The target was an O-methyltransferase from Corynebacterium, possibly a single domain of it.

Target sequence: MTDELRFYLESTTELDPTLEQAYEDAHEFGLPVPDIVTGRLLTTLTAATQAQAAIAITPAANVVGLYLLAGLGTNGILTCVAPEPEHQRFARQAFRSAGYSPSRIRFLPSRPLDVMGRLASHSYQLIYAEISPVDLKALVNTALPLLTTGGSIILPDVLFSGALIDEFRATRDMIAAREADEYICALEGVYVTRLPLGSGMTIITKLA

Starting nanobody, numbered sequentially along the chain: EVQLVESGGGLVQAGGSLRLSCVASGITTRLSYAAWYRQPPGNERDWVATIIIGRTYYADSVKGRFTVSRDNAKNTLYLQMNSLEPEDTATYYCWDRRNDIWGQGTLVTVSS

Every structure and outcome here came from a computational prediction, and none was measured at the bench.

## Candidate 1: Ile52Val

The binder's Ile52, in CDR2, rested against the target's Phe7, Glu10 and Ser11. Swapping in Ile52Val gave a weaker predicted binder than the parent sequence, here the starting nanobody. The model could not place the variant reliably. Valine is one carbon shorter and may have underfilled the space against this helix.

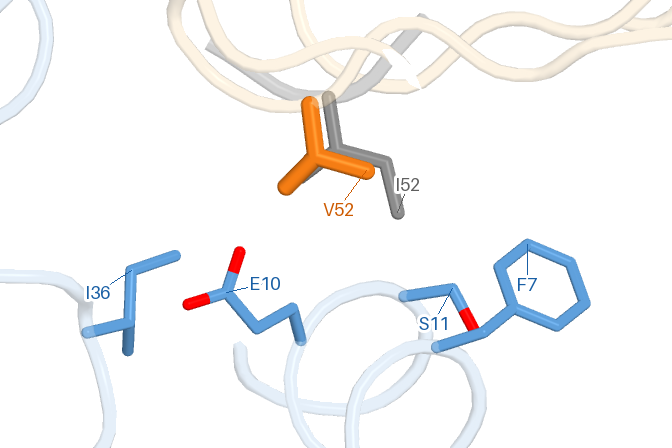
Ile52Val beside target Phe7, Glu10, Ser11 and Ile36, with the old side chain gray, the new one orange and target residues blue. Here and below, any dashes link polar atoms that lie close in one sampled model; the description keeps to bonds found in a majority of the models.

## Candidate 2: Ile53Asn

The next CDR2 residue, Ile53, leaned on the target's Tyr23. The Ile53Asn variant seemed, by prediction, to bind less strongly than the parent sequence. No dependable binding mode emerged. A small polar amide was probably a poor substitute for hydrocarbon against an aromatic ring.

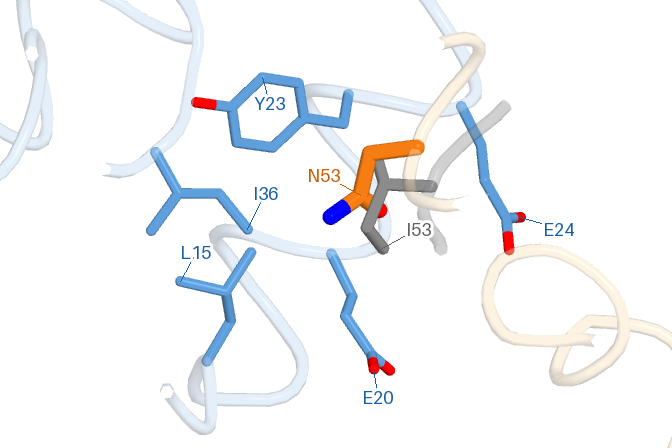
Ile53Asn near target Leu15, Glu20, Tyr23 and Glu24.

## Candidate 3: Arg30Phe, Ile52Thr, Tyr57Arg

Arg30 in CDR1 hydrogen-bonded to the target's Gln21 and touched its Glu24. In CDR2, Ile52 met target Phe7, Glu10 and Ser11, while Tyr57 lay against target Arg6 and Phe7 and hydrogen-bonded to Glu10. The model suggested that Arg30Phe, Ile52Thr and Tyr57Arg together lowered affinity. Docking was uncertain, and no single mutation could be blamed.

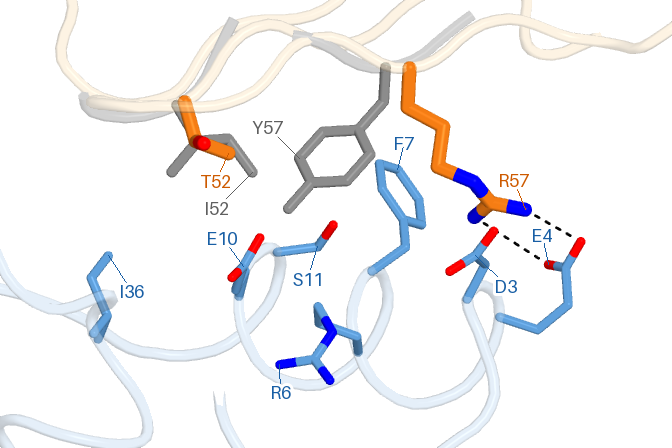
Tyr57Arg and Ile52Thr near target Arg6, Phe7, Glu10 and Ser11.

## Candidate 4: Arg30Tyr, Arg55Asn, Tyr57Lys

This set changed Arg30 and Tyr57 again, along with CDR2's Arg55, which formed a salt bridge with the target's Glu10 but also touched its like-charged Arg6. In simulations, the Arg30Tyr, Arg55Asn, Tyr57Lys variant was predicted to bind less favorably than the parent sequence. Its position was unresolved. Replacing both polar partners of Glu10 at once may have contributed.

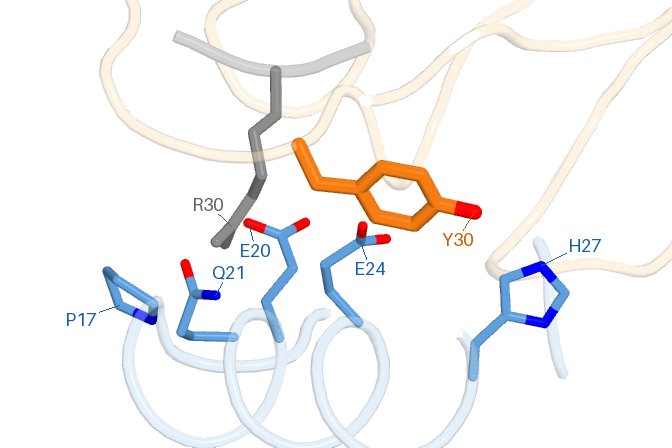
Arg30Tyr near target Glu20, Gln21, Glu24 and His27.

## Candidate 5: Arg30Thr, Ser32Lys, Ile53Val

In CDR1, Arg30 contacted target Gln21 and Glu24, and Ser32 only grazed Glu20 and Glu24. CDR2's Ile53 met target Tyr23. With Arg30Thr, Ser32Lys and Ile53Val introduced, binding was predicted to weaken. There was no trustworthy complex to inspect, but the shorter side chains at 30 and 53 might have fallen short of their partners.

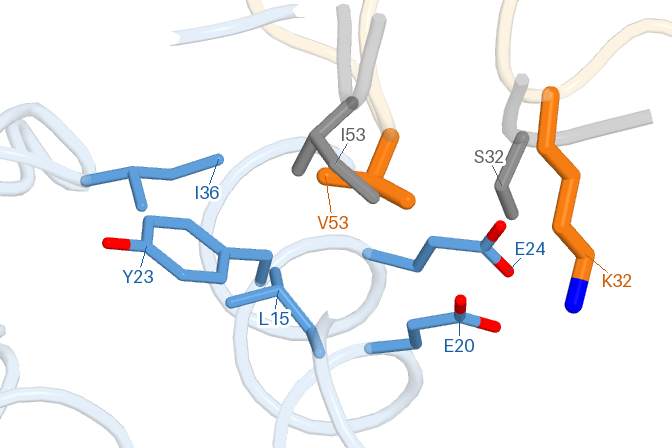
Ile53Val and Ser32Lys near target Glu20, Tyr23 and Glu24.

## Candidate 6: Tyr33Trp, Thr50Gln, Tyr57Phe

CDR1's Tyr33 touched the target's Glu20. CDR2's Thr50 and Tyr57 both met target Phe7, with Tyr57 also contacting Arg6 and Glu10. Swapping in Tyr33Trp, Thr50Gln and Tyr57Phe produced a weaker predicted binder. The model settled on no clear arrangement. Crowding by two larger side chains and loss of the Tyr57 hydroxyl were both plausible causes.

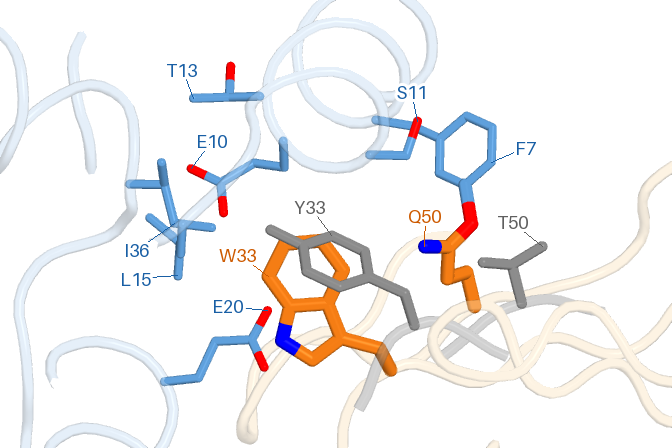
Tyr33Trp and Thr50Gln near target Phe7, Ser11, Leu15 and Glu20.

## Candidate 7: Ile53Met

This mutation replaced the binder's branched Ile53, against target Tyr23, with a flexible chain. The Ile53Met variant appeared in the model to bind less strongly than the parent sequence. It could not be docked with certainty. Methionine is also nonpolar, so hydrophobicity alone seemed insufficient here.

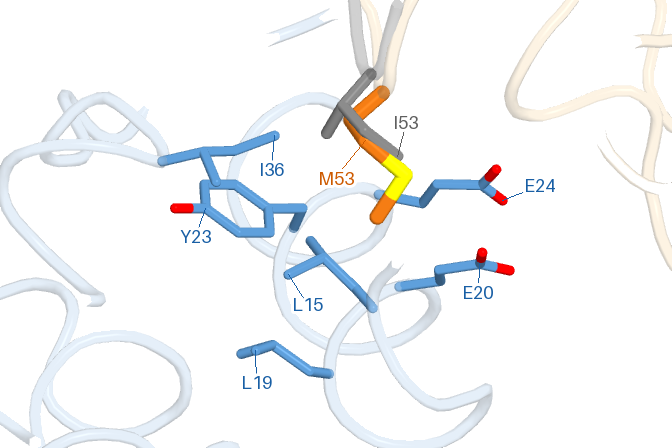
Ile53Met near target Leu15, Glu20, Tyr23 and Glu24.

## Candidate 8: Ile53Phe

Here an aromatic ring took over the binder's Ile53 contact with target Tyr23. The model suggested that Ile53Phe left affinity higher than before, and this became the parent sequence.

Phe53 kept Tyr23 and added the target's Leu15 and Glu24. A broad, rigid ring probably covered this patch better than isoleucine, asparagine or methionine could. The whole binder also shifted. Its Lys63 gained a salt bridge with target Asp3, and its Arg97 traded a hydrogen bond to the target's Ser11 backbone for contact with Leu15 and a salt bridge with Glu20. The binder's Ile52 lost target Phe7 and Ser11.

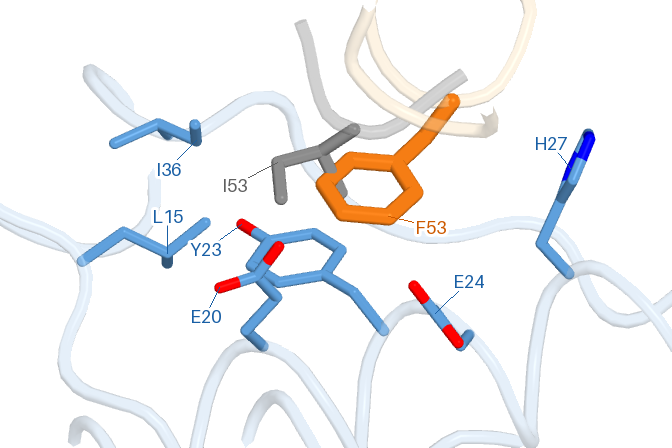
Ile53Phe near target Leu15, Glu20, Tyr23 and Glu24.

## Candidate 9: Arg30Lys

In the shifted complex, the binder's Arg30 lay against the target's Glu28 and formed a salt bridge with it. In simulations, the Arg30Lys variant was predicted to bind about as favorably as the parent sequence and was not kept. Lys30 preserved both interactions, although the binder's Arg97 slipped off target Leu15. Either positive side chain seemed able to serve this glutamate.

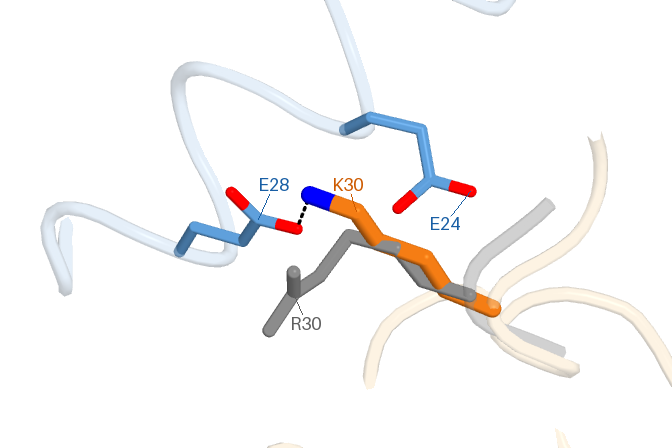
Arg30Lys near target Glu24 and Glu28.

## Candidate 10: Gly54Lys

Gly54 in CDR2 only brushed the target's His27. Once Gly54Lys was introduced, predicted binding weakened sharply. The variant had no reliable placement. There may have been no room for a long side chain, or the loop may have needed a backbone conformation that glycine adopts most easily.

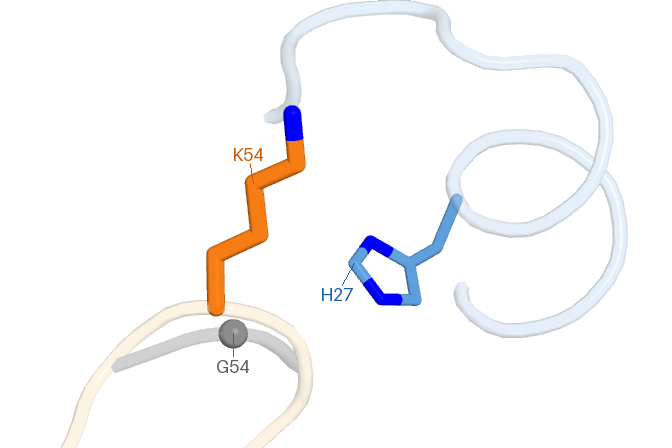
Gly54Lys near target His27, with the variant overlaid on the earlier design's pose.

## Candidate 11: Arg98Tyr

Arg98 in CDR3 touched the target's Glu20, hydrogen-bonded to its Gln21 and formed a salt bridge with its Glu24. Swapping in Arg98Tyr gave a far weaker predicted binder. No convincing complex formed. A stiff, neutral ring likely suited this acidic stretch much less than a flexible cation did.

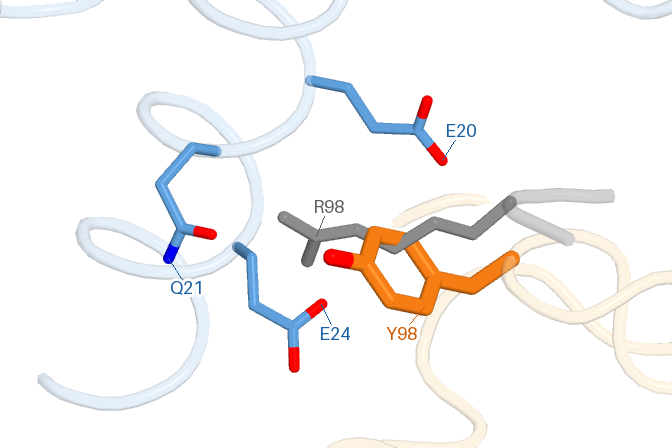
Arg98Tyr near target Glu20, Gln21 and Glu24.

## Candidate 12: Tyr57Phe

The binder's Tyr57 still lay against target Arg6 and Phe7 and hydrogen-bonded to Glu10. The Tyr57Phe variant seemed, computationally, to bind less strongly than the parent sequence. Phe57 kept both ring contacts but lost the hydrogen bond, and the binder's Arg97 left target Leu15. Since only the hydroxyl had been removed, its bond to Glu10 probably mattered.

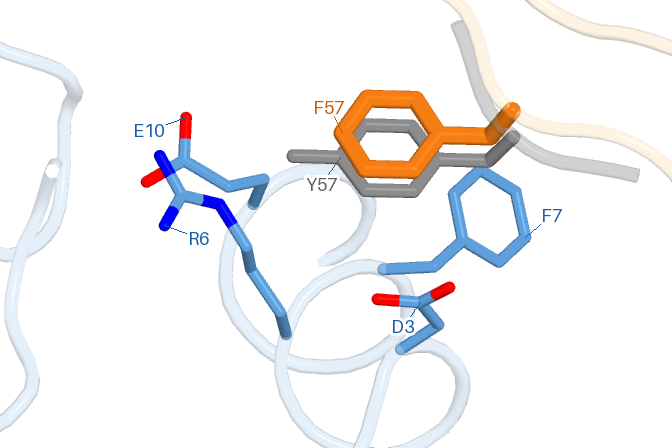
Tyr57Phe near target Asp3, Arg6, Phe7 and Glu10.

## Candidate 13: Tyr57Lys

This mutation exchanged the same tyrosine, with its contacts to target Arg6, Phe7 and Glu10, for a charged chain. The model suggested that Tyr57Lys left affinity far lower than before. The binding mode became uncertain. Lysine could in principle pair with Glu10, but it lacked the ring and may have been repelled by Arg6, which would explain why it fared worse than phenylalanine.

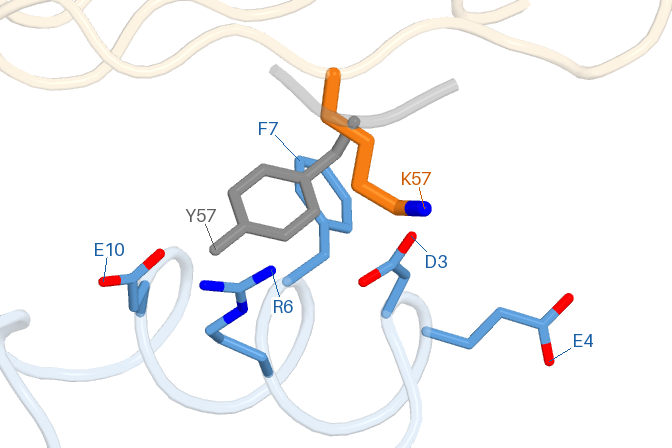
Tyr57Lys near target Asp3, Arg6, Phe7 and Glu10.

## Candidate 14: Arg98Lys

The binder's Arg98, facing target Glu20, Gln21 and Glu24, was replaced with the other strongly basic residue. In simulations, the Arg98Lys variant was predicted to bind more favorably, and it became the parent sequence.

Lys98 kept the Glu20 contact and the Glu24 salt bridge, and now also lay against Glu24. The Gln21 hydrogen bond disappeared, as did the bridge from binder Lys63 to target Asp3. Retaining the charge may explain why lysine did better than tyrosine, but the contacts did not clearly explain its advantage over arginine.

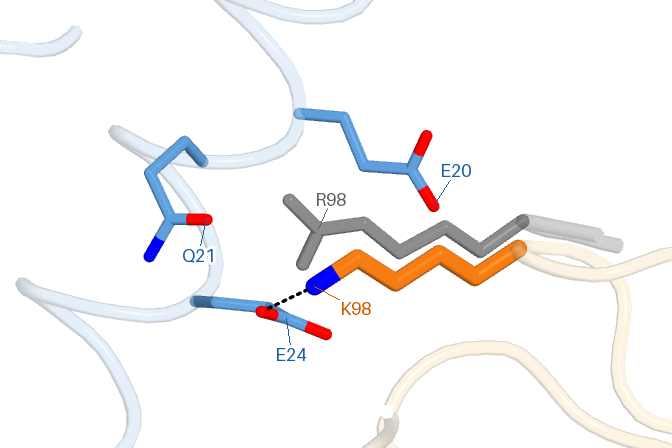
Arg98Lys near target Glu20, Gln21 and Glu24.

## Candidate 15: Arg97Lys

Arg97 in CDR3 rested on the target's Leu15 and formed a salt bridge with its Glu20. With Arg97Lys introduced, binding was expected to stay about the same, and the parent sequence was retained. Lys97 gave up both contacts and merely skimmed target Glu14, while the binder's Tyr33 also lost Leu15. Those interactions apparently contributed little overall.

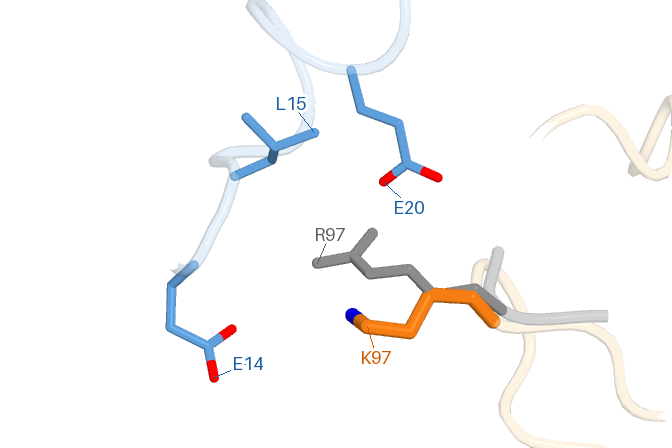
Arg97Lys near target Glu14, Leu15 and Glu20.

## Candidate 16: Tyr33Ile, Ala34Val, Arg97Lys

In CDR1, Tyr33 touched the target's Leu15, while Ala34 made no lasting target contact. CDR3's Arg97 met target Leu15 and Glu20. Swapping in Tyr33Ile, Ala34Val and Arg97Lys gave a stronger predicted binder, and all three were carried forward.

Neither Ile33 nor Val34 held a steady contact, and Lys97 rested on target Ser11. Elsewhere, the binder's Arg30 gained a salt bridge and its Ser32 a hydrogen bond, both to target Glu24, and framework Tyr37 reached target Phe7. The binder's Asp60 no longer sat close to the like-charged target Glu4. Binder Lys98 lost its Glu24 bridge, and Arg55 no longer lay against target Glu10, though it kept that salt bridge.

Arg97Lys alone had made little difference, so the CDR1 mutations probably contributed, perhaps by reseating the loop. Their individual roles could not be separated.

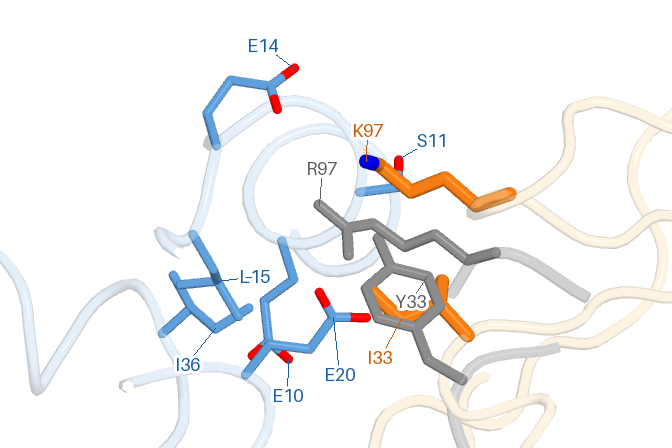
Arg97Lys and Tyr33Ile near target Ser11, Glu14, Leu15 and Glu20.

## Candidate 17: Arg55Asn

The binder's Arg55 now bridged to the target's Glu10 and lay against its Asp35. The Arg55Asn variant appeared in the model to bind far less strongly than the parent sequence.

Asn55 only skimmed target Val33, Pro34 and Asp35. The binder's Tyr57 and Trp95 both lost target Phe7, and its Asp60 again approached target Glu4, although Ile52 regained target Ser11. A short, neutral amide could not replace the salt bridge, which may also have steadied the packing around Phe7.

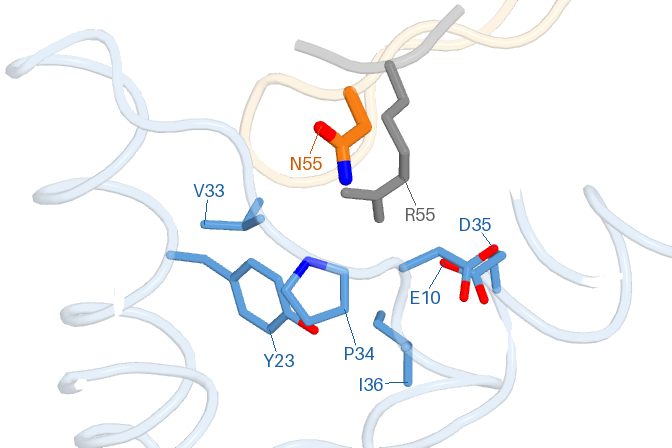
Arg55Asn near target Glu10, Val33, Pro34 and Asp35.

## Candidate 18: Arg30Lys, Asn99Ser, Asp100Asn

The binder's Arg30 lay against target Glu24 and formed salt bridges with both Glu24 and Glu28. Asn99 and Asp100 in CDR3 had no persistent target contact. The model suggested that Arg30Lys, Asn99Ser and Asp100Asn left affinity about where it was, so they were not adopted. Lys30 still touched Glu24 but bridged only to Glu28, and Ser99 and Asn100 stayed out of contact. Again, lysine seemed an adequate stand-in at position 30.

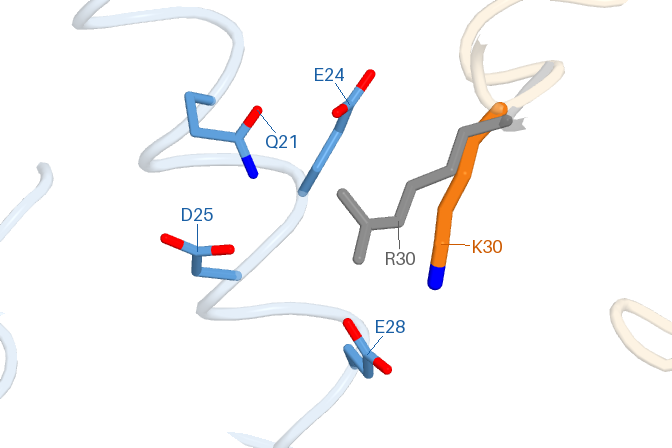
Arg30Lys near target Gln21, Glu24, Asp25 and Glu28.

## What the predictions favored

The best design was candidate 16, carrying Tyr33Ile, Ala34Val, Ile53Phe, Arg97Lys and Arg98Lys. It was predicted to bind far better than the starting nanobody, with a confidently modelled interface.

Final sequence: EVQLVESGGGLVQAGGSLRLSCVASGITTRLSIVAWYRQPPGNERDWVATIIFGRTYYADSVKGRFTVSRDNAKNTLYLQMNSLEPEDTATYYCWDKKNDIWGQGTLVTVSS

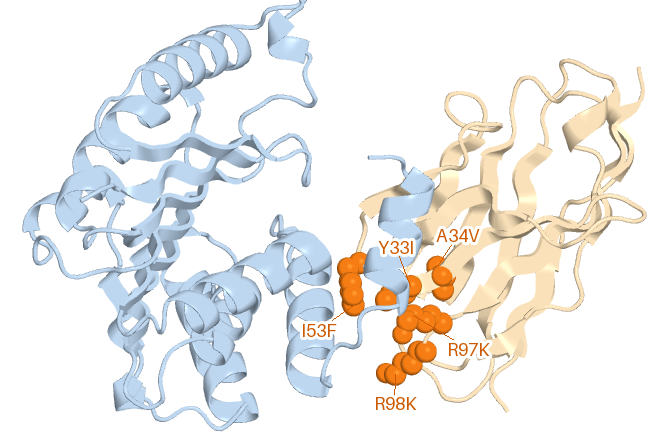
The final complex, with the target pale blue, the binder pale orange and side chains that differ from the start as orange spheres.

The predictions favored close packing on two aromatic patches of the target. Its Phe7 was surrounded by the binder's Ala35, Tyr37, Trp47, Thr50, Tyr57 and Trp95. Its Leu15 and Tyr23 patch preferred phenylalanine at binder position 53 over aliphatic or polar side chains.

Around these patches, the target's acidic residues favored positive charges and hydrogen bond donors. Target Glu10 was held by binder Arg55 and the Tyr57 hydroxyl, and target Asp3 by binder Lys63 and the Tyr58 backbone. Target Glu24 and Glu28 paired with binder position 30, where arginine and lysine performed alike, with Ser32 also bonding to Glu24. Lysine did best at binder position 98, despite making no steady contact in the final complex, and either basic residue served at 97.

The changes to avoid, by these predictions, were shortening Ile52, putting lysine in place of Gly54, removing the ring or hydroxyl of Tyr57, and substituting asparagine at 55 or tyrosine at 98. Even on this acidic surface, positive charge appeared useful only where it fitted without displacing a good contact.